The binder covers a surface of a gammaproteobacterial L-threonylcarbamoyladenylate synthase where two helices form a nonpolar patch, bordered by arginines and by a loop containing proline and glycines.

Target sequence: MAGKLLHDPVAALRRLRAGGVVALPTEAVFGLHCLPGDADAVARLRTLKRRPSRQGLILVADSLASVAPWLQTGALPRARIEARRLRPVTWLLPAGPACPEWVHGSLPEVAVRITHMPLLRAFCTASGGALVSTSANRRGWPPARTARQVQEQFGDRLDGILDAPVGGAARVSELRRLDGTVLR

Starting minibinder, 66 residues: DDDDDDIAILYKAFERDFKAYIGDIEKLLKKKSDDSDDSDDVEILREYLAKWKKYFPRVIAAAKRR

Backbone model:
């Protein structure tokens, strides 16, 4: 069932739960997604992106609470991290000992985005609170903004592509540290 | 069964959050329409808001037929 264009969000959810790498629309572009606790799925996602094991991936989540067990203990500025913005923000947060190594790539920080896009947020909730997320493009290619563009880049190599609109943000998320540094 | 639970979790949250999200975005669009600094960003968001207003009822109707 790889690479199939899906019109039913439940079909996409089932593919994720079965350990699949599934393309879903995000705020600005399509992303490749899989369950963060599934090491094999994350490894397949990295292979599809040609992303080395020592590069971190993004966790997209429905709330900070859902990823908090994987973060360093201590007070995090929840309101700031969860704030709704016209341009989404991905936060580099200190990884805790329970964060899967295949997610943070042995780096001291993990990238976390709390999504307010209703469909993507619903997928996070239905998947235990968070998904691994990375832009749905081949290395060196522009990001995909439609399901058809994802299909053109990845063909049959994905376990599903949900044909739904992106959220309408003009630009992909900023990457920030809590000290205010904008990294990208 | 498990399918019914999946449908309930996915679409209940989606339906609730979608209505709030659209309301918040429409308020933002009214406020931003007078300022050219983000004009291209605003027009892109309007385009996708229109797409979502078509997509959402279709998805919810399909979910309720299951």
């Amino acid at each position: 069932m790889a690479g199939k264009l899906l019109h039913d969000p439940v079909a996409a959810l089932r593919r994720l739960r079965a350990g699949g790498v599934v393309a879903l629309p995000t705020e600005a572009v399509f992303g490749l997604h899989c369950l963060p606790g599934d090491a094999d799925a994350v490894a397949r996602l990295r292979t599809l992106k040609r992303r080395p094991s020592r590069q971190g991936l993004i966790l997209v989540a429905d709330s900070l609470a859902s990823v908090a067990p994987w973060l360093q203990t201590g007070a995090l500025p929840r309101a700031r991290i969860e704030a709704r913005r016209l341009r989404p923000v991905t936060w580099l947060l200190p990884a805790g000992p329970a964060c899967p190594e295949w997610v943070h790539g042995s780096l001291p920080e993990v990238a976390v985005r709390i999504t307010h896009m209703p469909l993507l947020r619903a997928f996070c909730t239905a998947s235990g609170g968070a998904l691994v997320s990375t832009s749905a493009n081949r290395r060196g290619w522009p990001p995909a903004r439609t399901a058809r563009q994802v299909q053109e880049q990845f063909g049959d190599r994905l376990d599903g592509i949900l044909d739904a609109p992106v959220g309408g943000a003009a630009r992909v998320s900023e990457l920030r540290r809590l000290d205010g540094t904008v990294l990208r | 069964d498990d399918d019914d639970d999946d449908i309930a979790i996915l679409y209940k949250a989606f339906e609730r959050d979608f209505k709030a999200y659209i309301g918040d975005i429409e308020k933002l669009l009214k406020k931003k329409s007078d300022d050219s600094d983000d004009s291209d960003d605003v027009e892109i968001l309007r385009e996708y808001l229109a797409k979502w207003k078509k997509y959402f009822p279709r998805v919810i109707a399909a979910a309720k037929r299951r």

The binder's first helix runs from target Pro9 and Val10, across Ala122, Leu119 and Pro118, to Arg84. Its second helix follows the target loop from Ala164 to Ala170. Every structure here is a prediction, and every outcome is computed from those structures rather than measured.

## Round 1: Position 55

Tyr55→Ile replaces a second-helix ring that rests against target Ala164 and Pro165. The variant ranks far lower than the starting design, which remains the current lead. It cannot be placed reliably on the target. A short, branched side chain probably cannot cover this loop as a flat ring does.

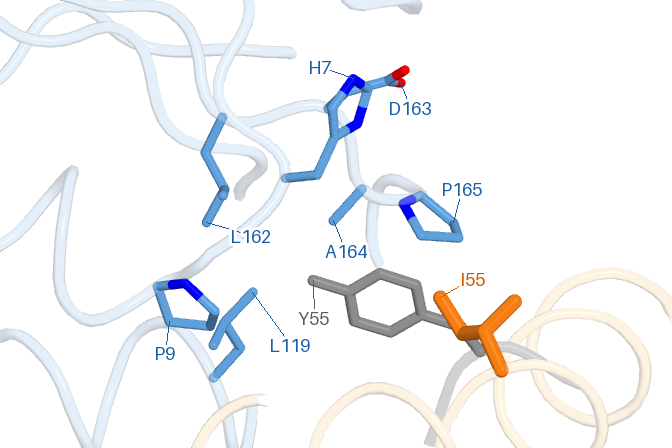
Tyr55→Ile near target Leu119, Ala164 and Pro165, with the old side chain gray, the new one orange and target residues blue. Dashes in these pictures mark polar contacts in a single prediction; the text follows the consensus of the predictions, so the two can differ.

## Round 2: Position 51

Lys51→Gly removes a second-helix side chain that lies against target Pro165. This design ranks lower and is dropped. Its position on the target is uncertain. Glycine offers no side chain to the proline and tends to loosen helices, and either effect could contribute.

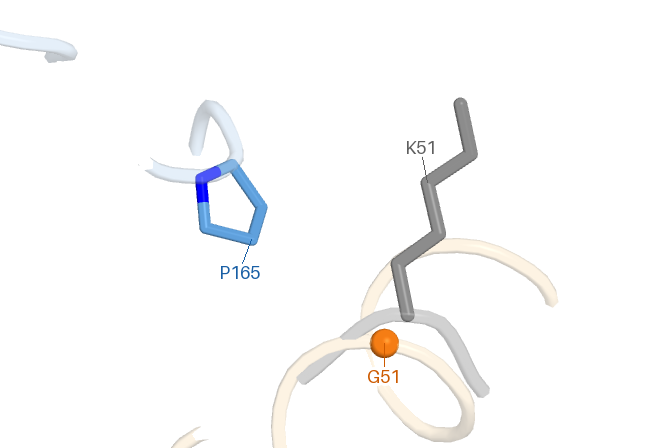
Lys51→Gly beside target Pro165.

## Round 3: Positions 14, 17 and 48

Phe14→Met/Asp17→Phe/Tyr48→Val alters both helices. Binder Phe14 contacts target Pro118 and Leu119, Asp17 meets target Pro118 and forms a salt bridge with Arg121, and Tyr48 covers target Val166 and Gly168. The combination ranks lower and is set aside. No dependable binding mode emerges. Losing the original rings or the charge pair could be responsible, but the effects cannot be separated.

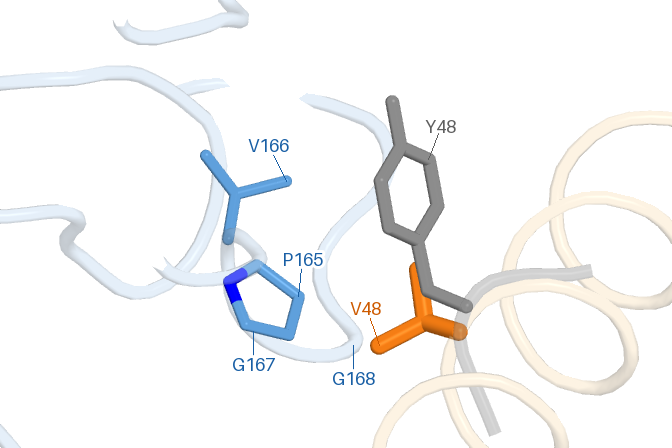
Tyr48→Val with the target loop from Pro165 to Gly168.

## Round 4: Position 13

Ala13→Thr enlarges a first-helix residue that just grazes target Ala122. The design ranks higher and becomes the current lead. Thr13 sits firmly against that alanine, suggesting that the extra bulk fills a small gap. Nearby, binder Leu10 trades target Val10 for Leu13 and Ala126, while binder Tyr11 loses touch with target Pro9.

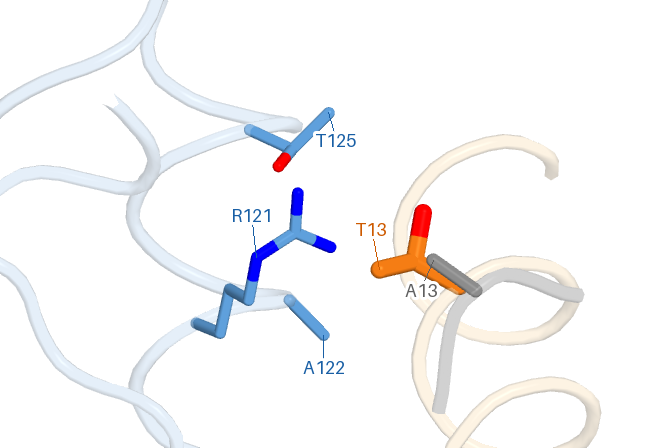
Ala13→Thr among target Arg121, Ala122 and Thr125.

## Round 5: Positions 3, 7 and 18

Asp3→Phe/Ile7→Phe/Phe18→Val changes the first helix. Asp3 pairs with the charge of target Arg14, Ile7 contacts target Val10, and Phe18 brushes target Pro118. The result ranks lower, so the current lead stays.

Phe3 lies against target Val10 and Arg14, Phe7 keeps the Val10 contact, and Val18 meets target Pro118 more fully. Binder Leu10 regains target Val10 but loses Ala126. The added nonpolar contact may not repay the lost salt bridge, though no single mutation can be blamed.

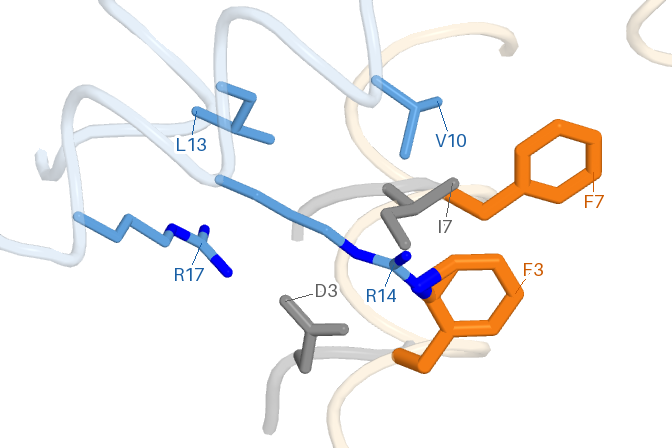
Asp3→Phe/Ile7→Phe with target Val10, Leu13, Arg14 and Arg17.

## Round 6: Positions 14 and 21

Phe14→Tyr/Tyr21→Phe adds a hydroxyl to one first-helix ring and takes it from another. Phe14 touches target Pro118 and Leu119, while Tyr21 spans target Arg84, His116, Met117 and Pro118. The pair ranks about level with the current lead and is not kept.

Tyr14 has the same partners as before, but Phe21 retains only Pro118. Binder Trp52 shifts from target Met117 and Leu119 toward Gly167 and Gly168. The mutations may each be neutral, or their effects may cancel.

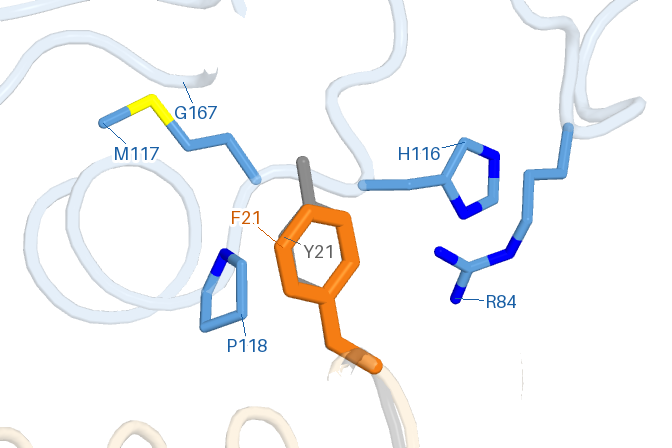
Tyr21→Phe near target Arg84, His116, Met117 and Pro118.

## Round 7: Positions 10 and 11

Leu10→His/Tyr11→Phe changes neighbors on the first helix. Leu10 nestles among target Pro9, Leu13, Ala122, Phe123 and Ala126. Binder Tyr11 hydrogen-bonds to target Asp8 and touches Val10. Ranking far lower, the variant is discarded, and the prediction gives it no trustworthy placement. Polar histidine probably suits this greasy patch poorly, and phenylalanine lacks the hydrogen-bonding hydroxyl, so both could matter.

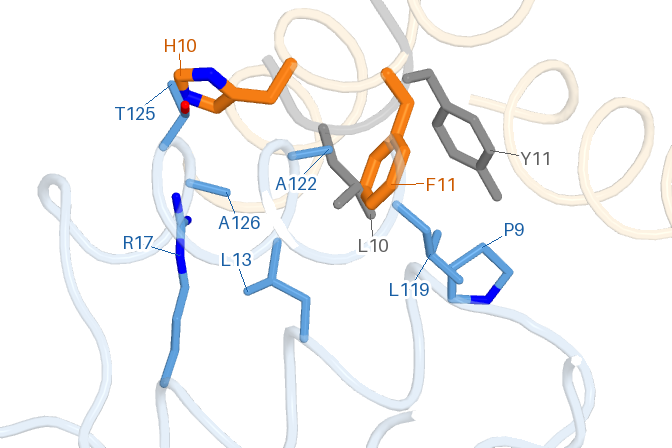
Leu10→His/Tyr11→Phe with target Pro9, Leu13, Ala122 and Ala126.

## Round 8: Position 51

Lys51→Arg keeps the positive charge on the residue lying against target Pro165. It ranks far lower and is not carried forward. Arg51 still contacts the proline, but on the other helix binder Tyr11 loses its hydrogen bond to target Asp8 and its contact with Val10. The broader side chain may shift how the binder sits, although the local contacts do not explain the drop.

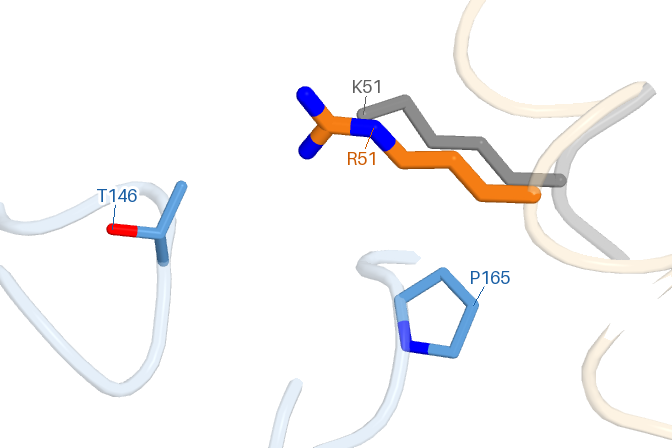
Lys51→Arg beside target Thr146 and Pro165.

## Round 9: Position 59

Val59→Glu puts a charge late in the second helix, where valine touches target Pro9. The design ranks far lower, leaving the current lead in place. The modelled complex is too uncertain to read. A likely cost is pressing a carboxylate, which prefers water, against a nonpolar proline ring.

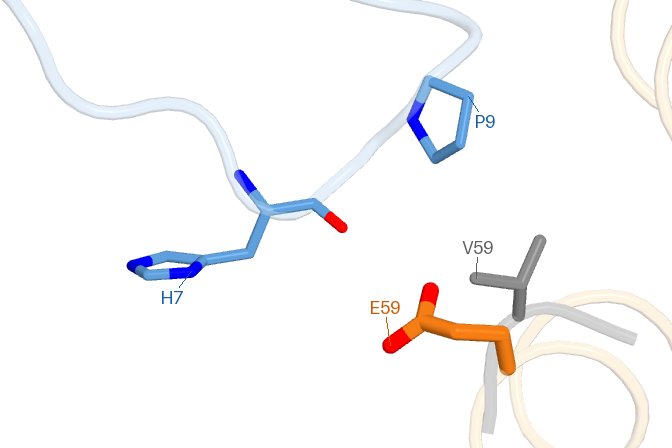
Val59→Glu near target His7 and Pro9.

## Round 10: Position 48

Tyr48→Leu exchanges the ring over target Val166 and Gly168 for an aliphatic side chain. This mutation ranks far lower and is dropped, with no clear placement on the target. Leucine is both hydrophobic and comfortable in a helix, so the missing feature is probably tyrosine's flat shape, reach or hydroxyl.

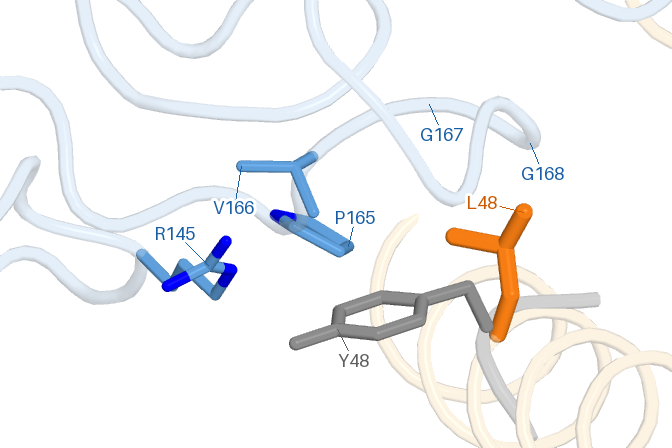
Tyr48→Leu with target Arg145 and the loop from Pro165 to Gly168.

## Round 11: Positions 14, 20 and 24

Phe14→Tyr/Ala20→Pro/Asp24→Phe runs along the first helix. Phe14 rests on target Pro118 and Leu119, Ala20 has no consistent partner, and Asp24 forms a salt bridge with target Arg84. Together the mutations rank higher, and all three enter the current lead.

Tyr14 keeps the old contacts, Pro20 skims target Arg84, and Phe24 lies against target Arg84 and Arg85. Binder Leu45 also reaches target Leu86, and binder Trp52 settles against target Val166. An aromatic face can lie well along arginine side chains, which may outweigh the lost salt bridge. No mutation is isolated here, however, and proline usually strains a helix, so Pro20 may simply be tolerated.

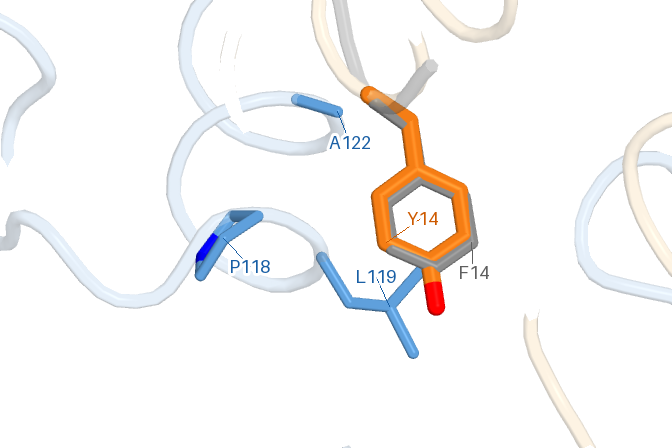
Phe14→Tyr with target Pro118, Leu119 and Ala122.

## Round 12: Positions 21 and 55

Tyr21→Trp/Tyr55→Phe swaps an aromatic residue on each helix. Tyr21 now contacts target His116, Met117 and Pro118, and Tyr55 contacts target Leu119, Ala164 and Pro165. The new design ranks higher and takes over as the current lead.

Trp21 gives up target Met117 but reaches Arg84, while Phe55 keeps the tyrosine's partners. The larger indole may span its site better, or the loss of a hydroxyl may suit the nonpolar surroundings of position 55. Set beside the isoleucine of round 1, this suggests that the ring is what position 55 needs.

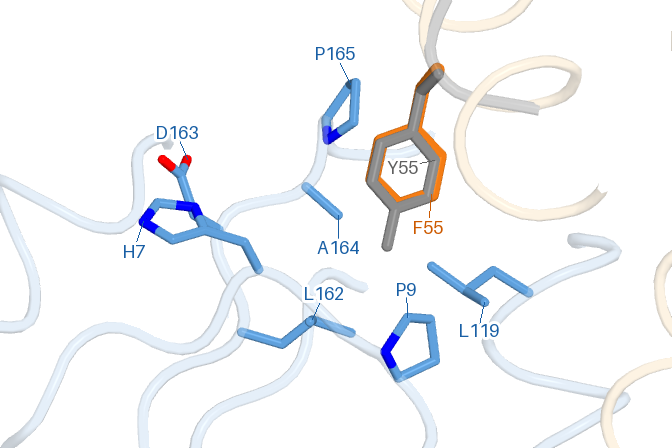
Tyr55→Phe near target Pro9, Leu119, Ala164 and Pro165.

## Round 13: Position 24

Phe24→Leu replaces the ring lying against target Arg84 and Arg85. The variant ranks far lower, and phenylalanine stays. Leu24 makes only glancing contact with Arg84. Binder Trp21 also loses target Arg84 and His116, and binder Leu45 loses target Leu86. The ring appears to help seat this whole end of the interface, whereas leucine offers neither its broad face nor the original aspartate's charge.

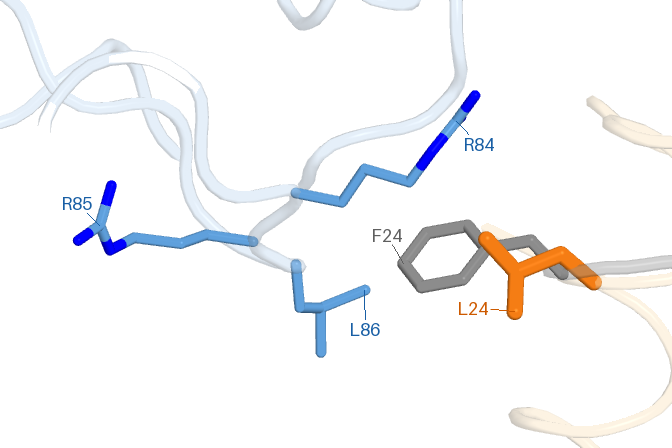
Phe24→Leu beside target Arg84, Arg85 and Leu86.

## Round 14: Position 48

Tyr48→Met puts a flexible chain where the ring now covers target Pro165, Val166 and Gly168. Against the current lead it ranks far lower and is rejected. Met48 holds on to Val166 and Gly168 but loses Pro165. As with leucine, and possibly valine in round 3, a nonaromatic side chain seems a poor match for this loop, where glycines leave the backbone open to a flat ring.

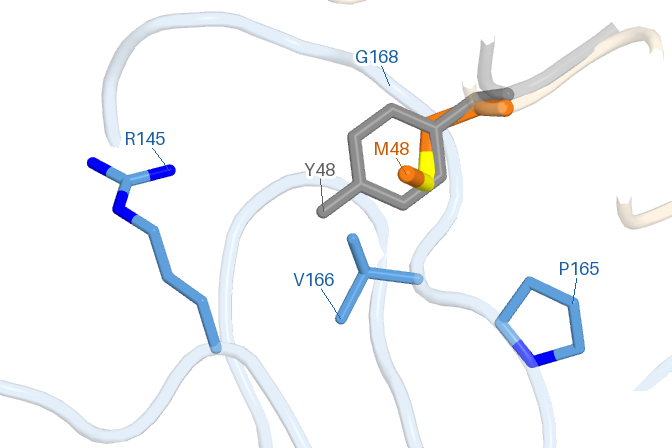
Tyr48→Met with target Arg145, Pro165, Val166 and Gly168.

## Round 15: Position 18

Phe18→Tyr adds a hydroxyl to a first-helix ring that only brushes target Pro118. The ranking is essentially unchanged, and the current lead keeps phenylalanine. Tyr18 makes the same faint contact, consistent with a peripheral position where the hydroxyl has little to do.

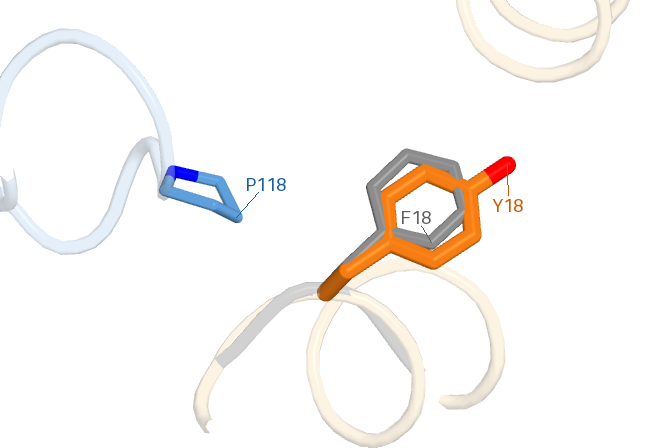
Phe18→Tyr beside target Pro118.

## Round 16: Position 10

Leu10→Phe enlarges the residue surrounded by target Pro9, Leu13, Ala122, Phe123 and Ala126. This single mutation ranks higher and joins the current lead. Phe10 keeps target Pro9, Ala122 and Phe123, and exchanges Leu13 and Ala126 for Leu119. A larger, wholly nonpolar ring probably fills the space between the target helices better, without the polarity that histidine brings in round 7.

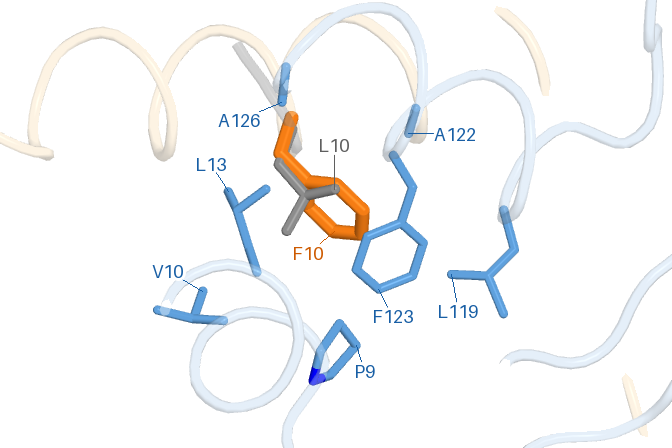
Leu10→Phe among target Pro9, Leu13, Leu119, Ala122 and Phe123.

## Round 17: Position 44

Ile44→Arg lengthens a second-helix residue that lightly touches target Gly168. It ranks about the same and is not adopted. Arg44 hydrogen-bonds to the backbone of Gly168 and contacts target Ala170. At the edge of the interface, competition from water and the cost of ordering a long side chain may offset these gains.

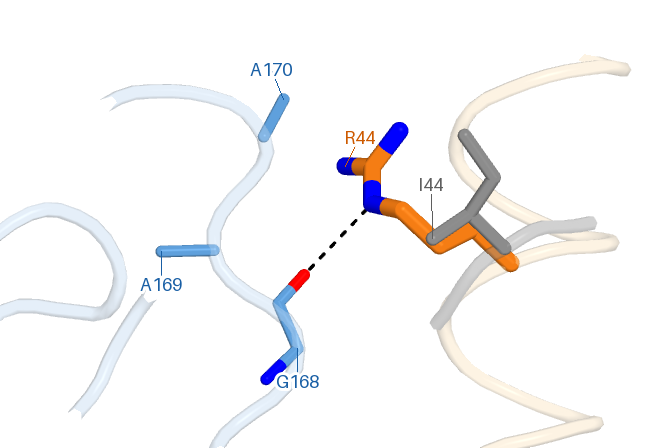
Ile44→Arg near target Gly168, Ala169 and Ala170.

## The resulting design

The best design is the one from round 16, which ranks far higher than the start and has a confidently predicted interface. It carries Leu10→Phe/Ala13→Thr/Phe14→Tyr/Ala20→Pro/Tyr21→Trp/Asp24→Phe/Tyr55→Phe.

Final sequence: DDDDDDIAIFYKTYERDFKPWIGFIEKLLKKKSDDSDDSDDVEILREYLAKWKKFFPRVIAAAKRR

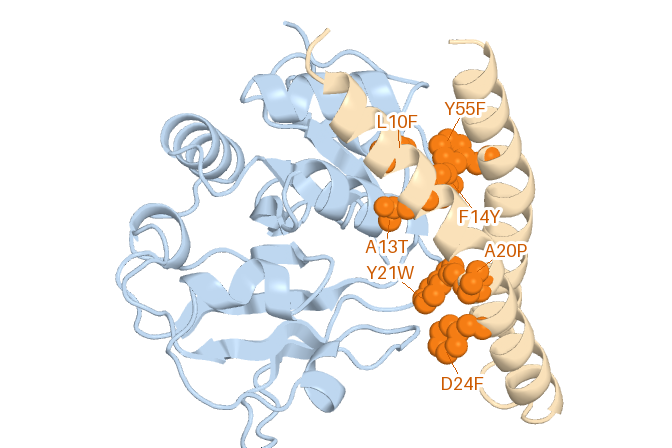
The whole final complex, with the target pale blue, the binder pale orange and side chains that differ from the start as orange spheres.

## What this target wants

On the binder's first helix, the predictions favor phenylalanine at position 10, in the nonpolar patch of target Pro9, Leu119, Ala122 and Phe123. They also favor threonine at 13 against target Ala122, and phenylalanine at 24 along target Arg84 and Arg85. Single mutations support each of these choices. Binder Tyr14 and Trp21 flank target Pro118, and binder Asp17 pairs with target Arg121, but these positions are tested only in combinations.

On the second helix, the predictions favor rings along the target loop from Ala164 to Gly168, with tyrosine at 48 and phenylalanine or tyrosine at 55. Between them, binder Trp52 hydrogen-bonds to the backbone of target Val166, though it is never varied. Lysine is preferred at 51 beside target Pro165, and nonpolar valine at 59 beside target Pro9. The peripheral changes at binder positions 18 and 44 make little difference.

For predicted binding, the changes to avoid are aliphatic replacements for the rings at binder positions 24, 48 and 55, glycine or arginine at 51, a negative charge at 59 and, probably, a polar side chain at 10.